Q: What surface does this minibinder cover on its target, phosphopantetheine adenylyltransferase from Actinomycetes?

Target sequence: MSCAICPGSFDPITLGHVDVVERAHRMFGNVIVAVARNSAKKYLFTDDERVQLAREAVAHIPNVTVELVDGLIADFAQKNNANAIVKGVRGSADYDSELPMSLLNRHLSGVETVFVMGEPSLAHIASSFVKELAQYGGPYEDLVPANVAHALKEKVNA

Starting binder, 70 residues: MTRKEFKEKAFSRMSLEELEALLEVAERVLAENGDDGSERYDSLFMAVLGDGEDIRAFARWLADYIRRLQ

This is the structural model for those sequences.
Amino acid sequence: MSCAICPGSFDPITLGHVDVVERAHRMFGNVIVAVARNSAKKYLFTDDERVQLAREAVAHIPNVTVELVDGLIADFAQKNNANAIVKGVRGSADYDSELPMSLLNRHLSGVETVFVMGEPSLAHIASSFVKELAQYGGPYEDLVPANVAHALKEKVNA
Amino acid sequence: MTRKEFKEKAFSRMSLEELEALLEVAERVLAENGDDGSERYDSLFMAVLGDGEDIRAFARWLADYIRRLQ
């Protein structure tokens, strides 16, 4: 059984992210959701919250684990014997911006990057858009997993 | 091998065209003010920056590295 890595901030994980993880699972069997740790970035959710929210969101998918990653993704892929990094794309602009990093990751560790086209209605959901809707009382519940919707309500009311 | 040495080894295997494309991505992320919802920022961060490294410093270093190759 092969192994794919789905990297990102997941602040928070969205239904677009879950869709990509499901597709990676169908292609590779084993999936590691790699949650980026960046101490310079101001996240809405803590490292532990991002990991836990992601775990709950993907619990229905077999053979998926969630890990916090504070190093380079190519090194993480090599250590885990991953066959691919899997990323969702919405069009040619996404591909063009991802290509240099994909080639660098290949140069670093030999890991390939596989691009999947997510479900069109889900692929455009951005965590930043979800956070903006939550801040201003807009309708975000259909954009995120139920656990994330609950967590966003708590963050906004805190 | 340090993270810096590891990255420099990979950069030495990249063509000038590939390095310039990487710099263009870094500059675009800077123009977006490091939008934390940007998958472009996350991809750049996880590929080259790692925790504790600054994208502006990286872009300056890469521009200088490219200049030295010419």
């Amino acid at each position: 059984m092969s192994c794919a890595i789905c990297p990102g901030s997941f602040d928070p994980i969205t239904l677009g992210h879950v869709d990509v993880v499901e597709r990676a699972h169908r292609m590779f069997g084993n999936v590691i959701v790699a949650v980026a740790r960046n101490s310079a970035k101001k996240y809405l959710f803590t490292d532990d919250e991002r990991v836990q929210l992601a775990r709950e969101a993907v619990a229905h998918i077999p053979n998926v684990t969630v890990e916090l990653v504070d190093g380079l993704i190519a090194d993480f892929a090599q250590k885990n014997n991953a066959n691919a990094i899997v990323k969702g794309v919405r069009g040619s602009a996404d591909y063009d911006s991802e290509l240099p990093m994909s080639l660098l990751n290949r140069h670093l560790s030999g890991v390939e990057t596989v691009f999947v086209m997510g479900e069109p209605s889900l692929a455009h959901i951005a965590s930043s858009f979800v956070k903006e809707l939550a801040q201003y009382g807009g309708p975000y519940e259909d954009l995120v997993p139920a656990n994330v919707a609950h967590a966003l309500k708590e963050k906004v009311n805190a | 091998m340090t993270r810096k040495e590891f990255k420099e080894k990979a950069f030495s295997r990249m063509s000038l065209e590939e390095l310039e494309a990487l710099l263009e991505v870094a500059e675009r992320v800077l123009a977006e003010n490091g939008d934390d919802g940007s998958e472009r920022y996350d991809s750049l961060f996880m590929a080259v920056l790692g925790d504790g490294e600054d994208i502006r410093a990286f872009a300056r270093w890469l521009a200088d590295y490219i200049r030295r190759l010419q």

A: It covers a largely nonpolar helical face, including target P100, M101, L104 and L108, a neighboring pocket lined by target P7, A36 and I73, and a polar loop from target R37 to K42. The binder's first two helices lie against the helical face, while its third reaches the pocket and loop. All structures and outcomes here are computed predictions, and none has been confirmed by experiment.

Q: What does the binder mutation R40L do?

A: The design is predicted to bind more tightly and becomes the running best. In helix 3, leucine rests against target S97 as arginine did, while binder L44 gains contact with target M101 and binder E39 hydrogen-bonds to target H17. A shorter, uncharged side chain may help the helix settle.

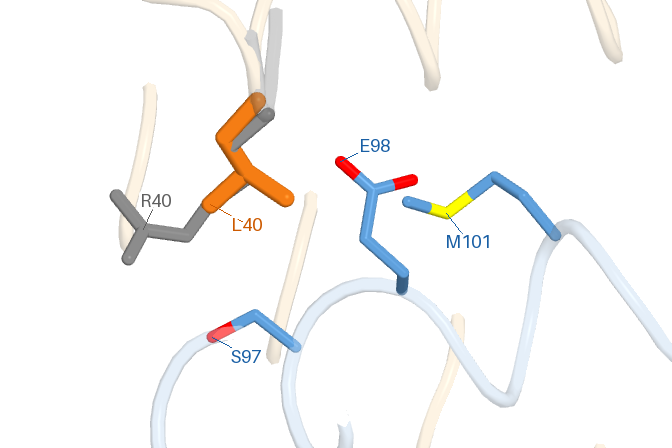
R40L beside target S97, E98 and M101, with the old side chain gray, the new one orange and target residues blue. Here and below, any dashes link polar atoms that lie close in one sampled model; only those that persist from model to model count as bonds in the text.

Q: What about K7F, F45Y and A47T together?

A: The modelled interface improves, and all three carry forward. Y45 keeps its ring against target R37 and N38 and adds a hydrogen bond to the R37 backbone. Where alanine met only target M101, T47 also reaches target L104 and hydrogen-bonds to target N105. Neither residue at position 7 makes a consistent contact here. The helix 3 changes look useful, though this design cannot separate their effects.

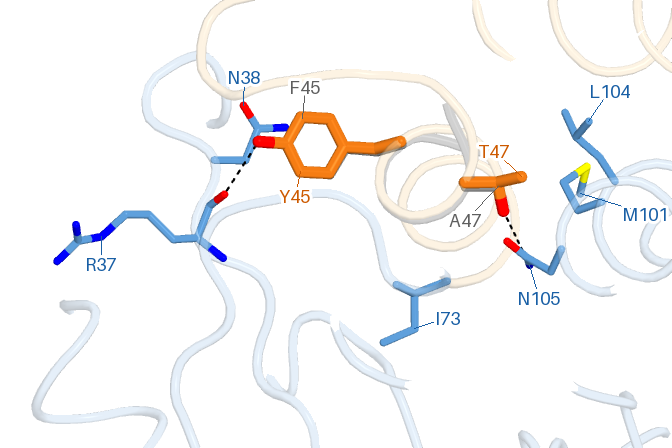
A47T and F45Y with target R37, N38, M101, L104 and N105.

Q: How does T47V compare?

A: It is a poorer predicted binder, so threonine stays. Valine has nearly the same shape and still touches target M101 and L104, but loses the contact and hydrogen bond with target N105. That suggests a role for the hydroxyl, although binder D42 and D51 also lose hydrogen bonds.

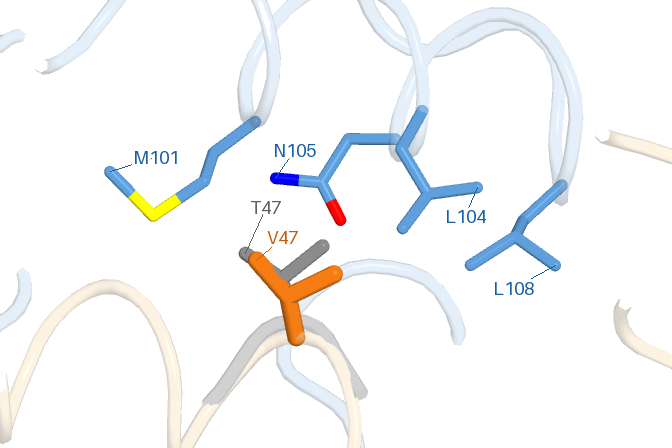
T47V with target M101, L104, N105 and L108.

Q: And R13Y, D42E and D51H?

A: Predicted binding is about the same, and the running best stands. Y13 stays against target H107. E42 keeps aspartate's salt bridge with target K41 and adds hydrogen bonds to target N38 and Y43, whereas H51 gives up those to target S39. Gains and losses may cancel.

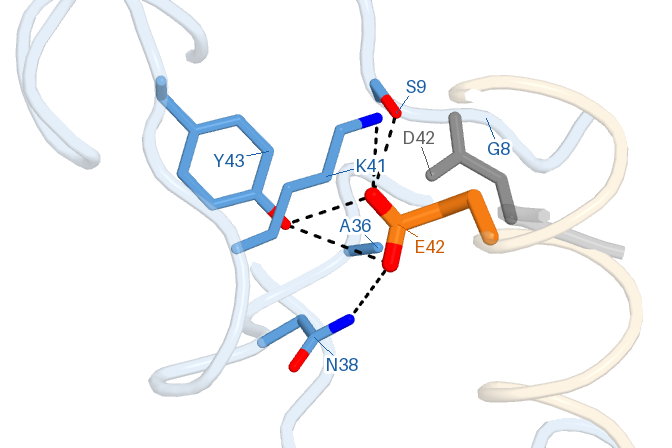
D42E with target S9, N38, K41 and Y43.

Q: What happens with E39R?

A: The modelled interface deteriorates sharply, and the mutation is dropped. Glutamate in helix 3 hydrogen-bonds to target H17; with arginine, the binder cannot be placed reliably. A long, positive side chain may be unwelcome near the target's basic residues, but there are no dependable new contacts to interpret.

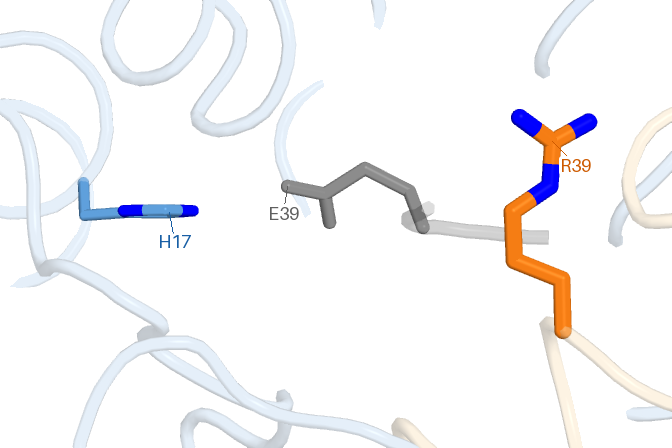
E39R near target H17, with the variant laid onto the earlier design's pose.

Q: What do A21Y, D35Y and M46I give?

A: A much poorer predicted binder, which is set aside. M46 fills the pocket of target P7, A36, V69 and I73, with a hydrogen bond between its backbone and that of I73. Isoleucine touches only target G8, and the binder shifts. Y21 adds a hydrogen bond to the target D96 backbone, while Y35 finds no lasting partner. Branched isoleucine plausibly lacks methionine's reach, though it is not tested alone.

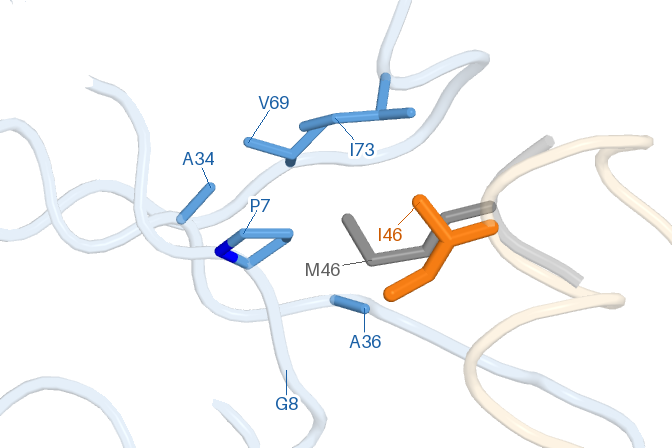
M46I with target P7, G8, A36, V69 and I73.

Q: How about F6K, R13K and D51N?

A: This design is predicted to bind more tightly and takes over as the running best. In helix 1, K6 trades contact with target L72 for a salt bridge to target D75, and K13 still meets target H107. In the loop, N51 preserves the hydrogen bonds to target S39, touches target R37 and removes a negative charge near target D70. Better charge matching is a reasonable explanation for the combined gain.

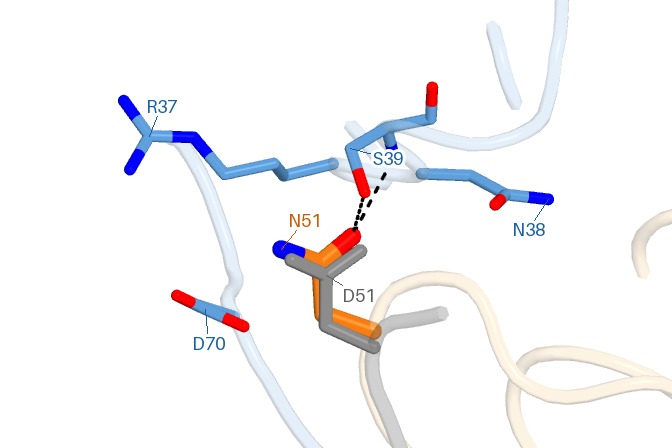
D51N with target R37, N38, S39 and D70.

Q: What follows from D36E, T47S and V48G?

A: Predicted binding is far weaker, so none is kept. E36 loses the backbone hydrogen bond to target K41. S47 hydrogen-bonds to target N105 but no longer reaches target L104. V48 only grazed the target, yet glycine there could loosen helix 3, because it makes the backbone more flexible.

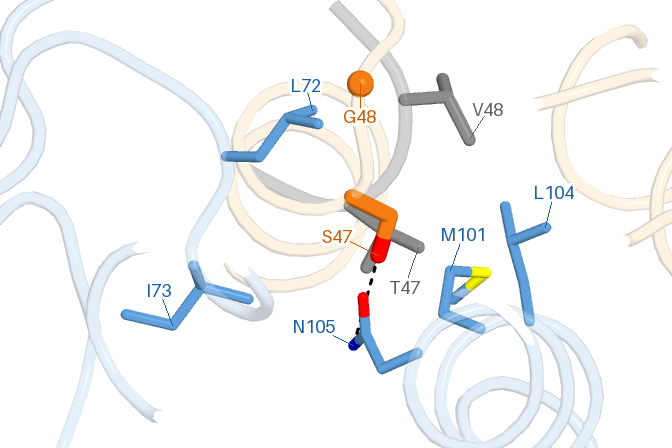
T47S and V48G with target L72, M101, L104 and N105.

Q: And G37E, V48A and W61F?

A: The modelled interface is about as good as before, and the running best remains. In the loop, E37 gains a salt bridge with target K131 but approaches the negative target D11. A48, like valine, only brushes target L72 and L104, and position 61 in helix 4 has no regular partner on the target either way.

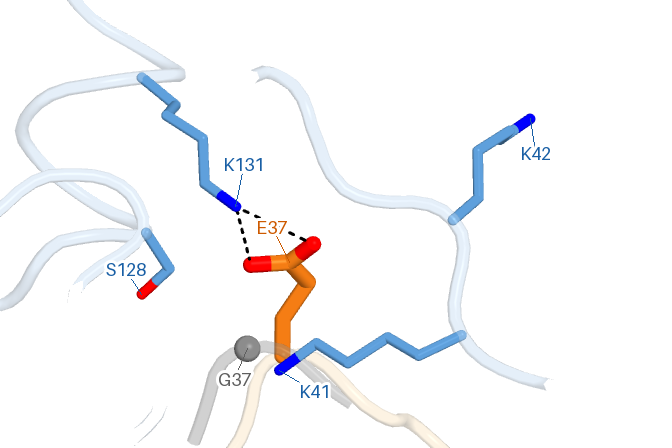
G37E with target K41, K42, S128 and K131.

Q: What does T47R do?

A: The design is predicted to bind much more weakly and is discarded. Arginine forms a salt bridge with target E98, but comes close to the positive target K87 and loses threonine's contact with target L104. Binder V25, L40 and G52 lose contacts too, suggesting that this site accommodates a long, charged side chain poorly.

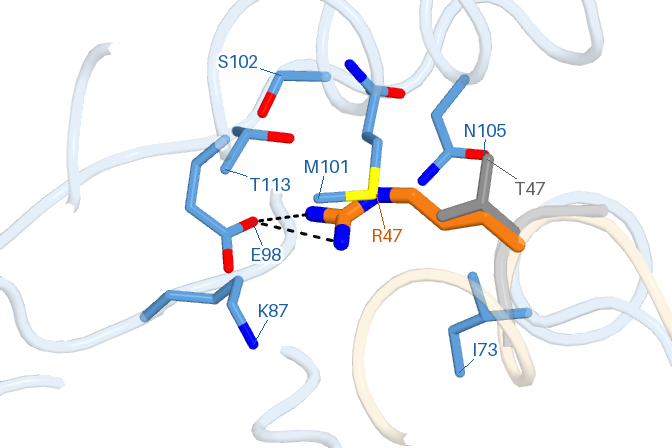
T47R with target K87, E98, M101 and N105.

Q: What about G37E alone?

A: Predicted binding is essentially unchanged, so glycine stays. Glycine skims target K41 and S128, and glutamate again pairs with target K131. A salt bridge from a flexible loop may yield little, since both charges can also interact well with water.

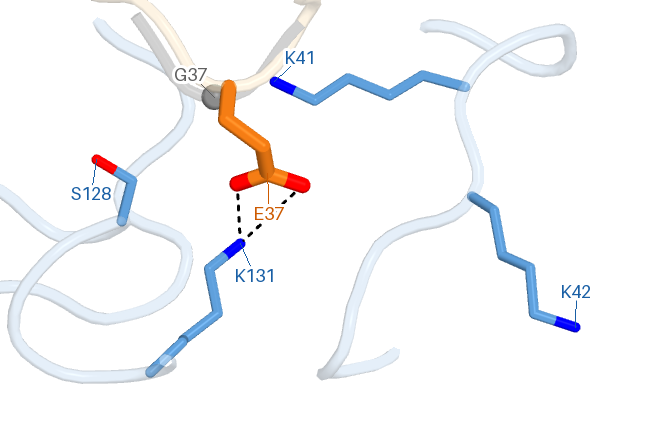
G37E alone, with target K41, K42, S128 and K131.

Q: How do Y45F, T47A and N51D fare?

A: These reversions make a poorer predicted binder and are not adopted. F45 lacks the hydroxyl that bonds to the target R37 backbone, and A47 falls short of target L104. D51 keeps its bonds to target S39 and forms a salt bridge with target R37, which apparently does not compensate.

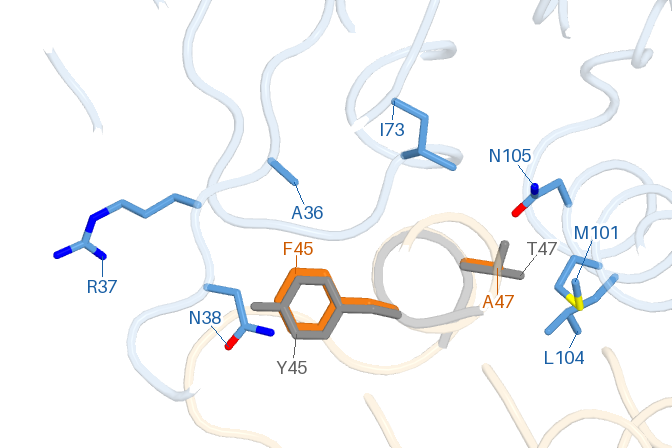
T47A and Y45F with target R37, N38, M101 and L104.

Q: And Y41L?

A: The modelled interface deteriorates, so tyrosine is retained. From helix 3, Y41 hydrogen-bonds to target N38, whereas leucine has no polar group and holds no persistent contact. Binder L22, V25 and M46 also lose some packing, so tyrosine may help position the wider interface.

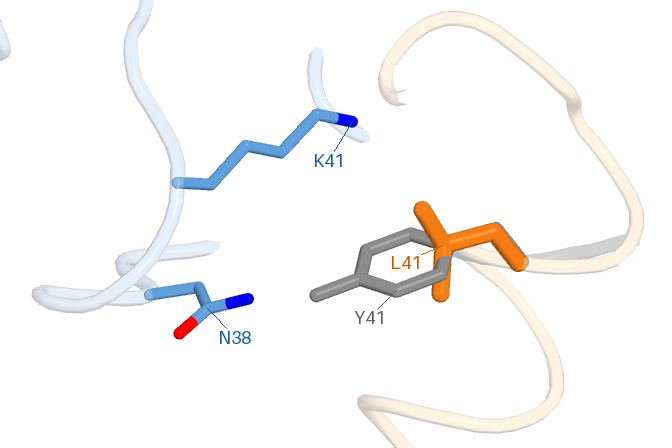
Y41L with target N38 and K41.

Q: What comes of D36E, G37N and T47A?

A: There is no clear change in predicted binding, and the running best holds. E36 preserves the backbone hydrogen bond to target K41 here, N37 adds a hydrogen bond to target K131, and A47 loses target L104. The loop changes may offset the smaller side chain at 47.

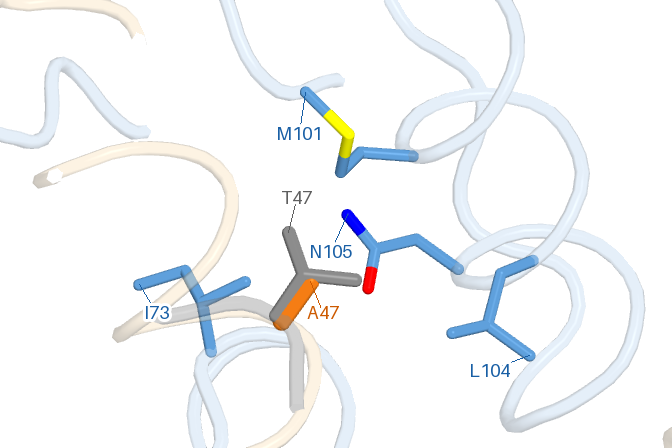
T47A with target I73, M101, L104 and N105.

Q: What if T47A comes with V25F and S38D?

A: That design is predicted to bind far more weakly and is left behind. In helix 2, F25 keeps target M101 but exchanges target P100 for S97, and binder A21 and L22 lose contacts on the same face. A47 again misses target L104, while position 38 remains unengaged. The bulky ring may disturb the fit of helix 2, though its effect is not isolated.

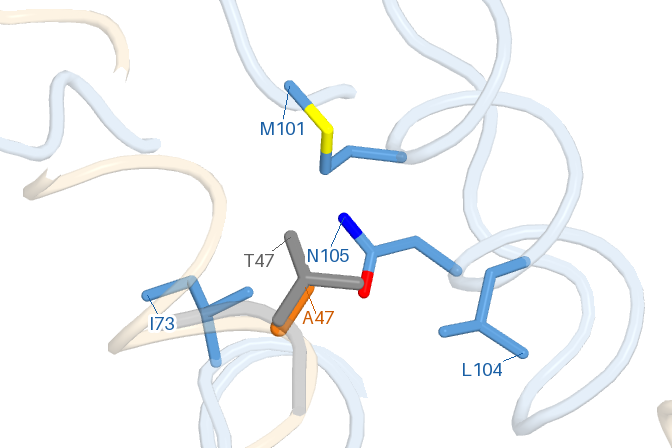
T47A beside target I73, M101, L104 and N105.

Q: How about L22F, E39D and L40E?

A: The modelled interface deteriorates badly, and none carries forward. F22 adds target L104 to leucine's contacts, D39 stays marginal, and E40 hydrogen-bonds to target S97 where leucine packed. Meanwhile, binder R28 loses its bond to target S97, and binder V25 loses target M101. Crowding, or added negative charge near target E98, could contribute, but the contacts do not clearly explain so large a drop.

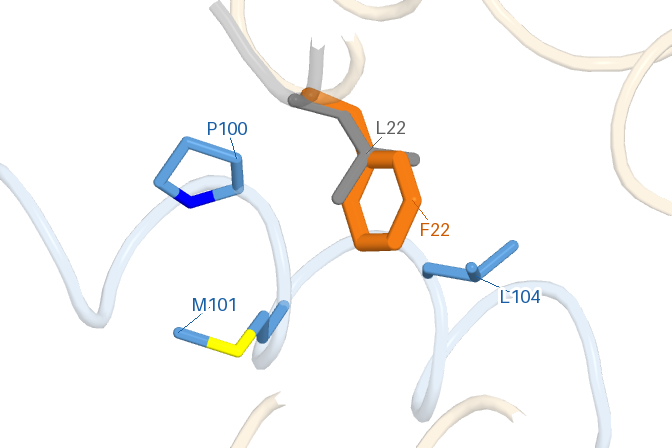
L22F with target P100, M101 and L104.

Q: What does T47A do by itself?

A: It gives a poorer predicted binder, leaving the running best in place. Alanine retains target M101 but loses target L104, and binder R3, Y45 and M46 shed contacts as well. This isolates a contribution from threonine, probably through a fuller fit against the target helix.

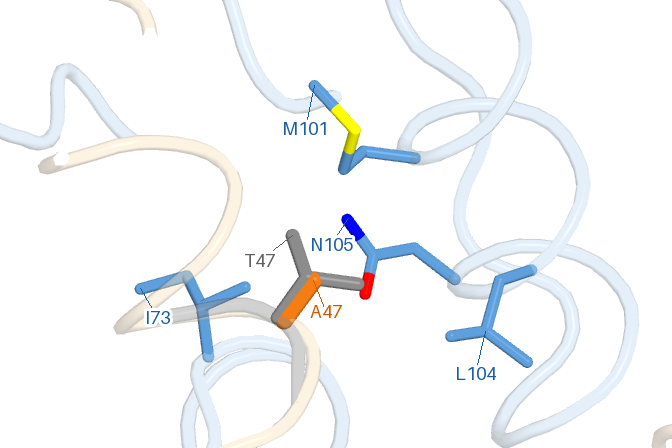
T47A alone, with target I73, M101, L104 and N105.

Q: And K13Y, M14L and L22S?

A: Predicted binding is much weaker, and the mutations are dropped. In the running best, K13 and M14 lie against target H107, M14 also meets target L104, and L22 covers target P100 and M101. The variant has no trustworthy placement. Small, polar serine could undermine this nonpolar patch, but the cause remains uncertain.

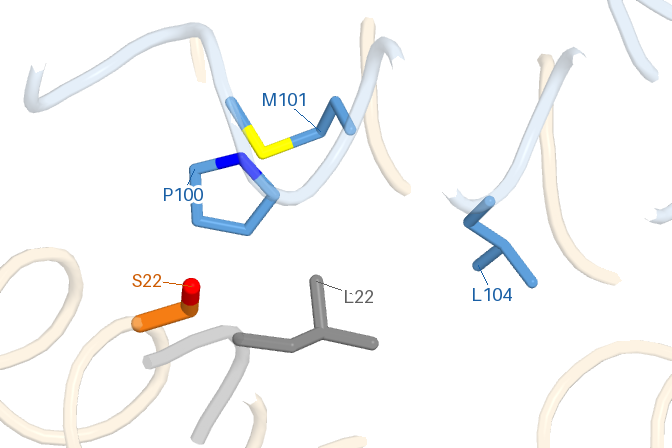
L22S near target P100, M101 and L104, with the variant laid onto the earlier design's pose.

Q: Which design is best overall?

A: The one combining F6K, K7F, R13K, R40L, F45Y, A47T and D51N. It is a far better predicted binder than the start, and its interface is modelled with confidence.

Final sequence: MTRKEKFEKAFSKMSLEELEALLEVAERVLAENGDDGSELYDSLYMTVLGNGEDIRAFARWLADYIRRLQ

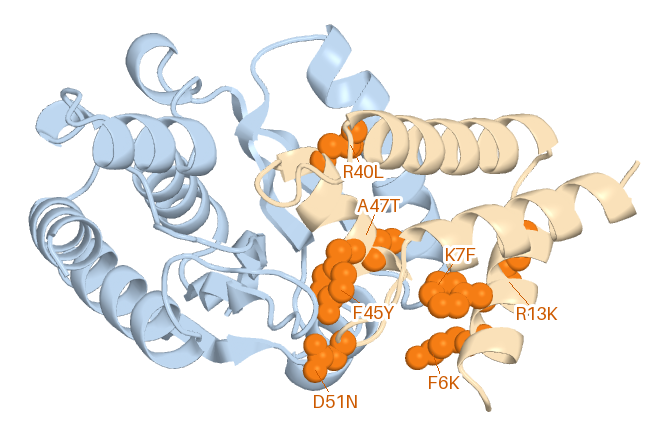
The whole final complex, with the target pale blue, the binder pale orange and side chains that differ from the start as orange spheres.

Q: What does this target want from a binder?

A: The predictions favor an interface centered on helix 3, with flexible, nonpolar M46 in the pocket by target P7, A36 and I73. Position 47 suits threonine, which combines modest bulk with a hydroxyl; valine, alanine and arginine each fare worse alone. Around these, the predictions favor nonpolar binder F7, F11, M14, L22, V25 and L44 against the target's helical face, and leucine over arginine at 40.

Along the polar edge, they favor hydrogen-bonding side chains: binder Y41, Y45 and N51 for target R37 to S39, binder D42 for target S9 and K41, and binder S43 for target K87 and E98. The best design also places positive K6 by target D75 and neutral N51 near target D70.

They argue against arginine at binder 39 or 47 and leucine at 41. Less certainly, since these come in combinations, they disfavor isoleucine at 46, glycine at 48, glutamate at 40, serine at 22 and phenylalanine at 22 or 25. An extra salt bridge from position 37 brings no clear predicted gain.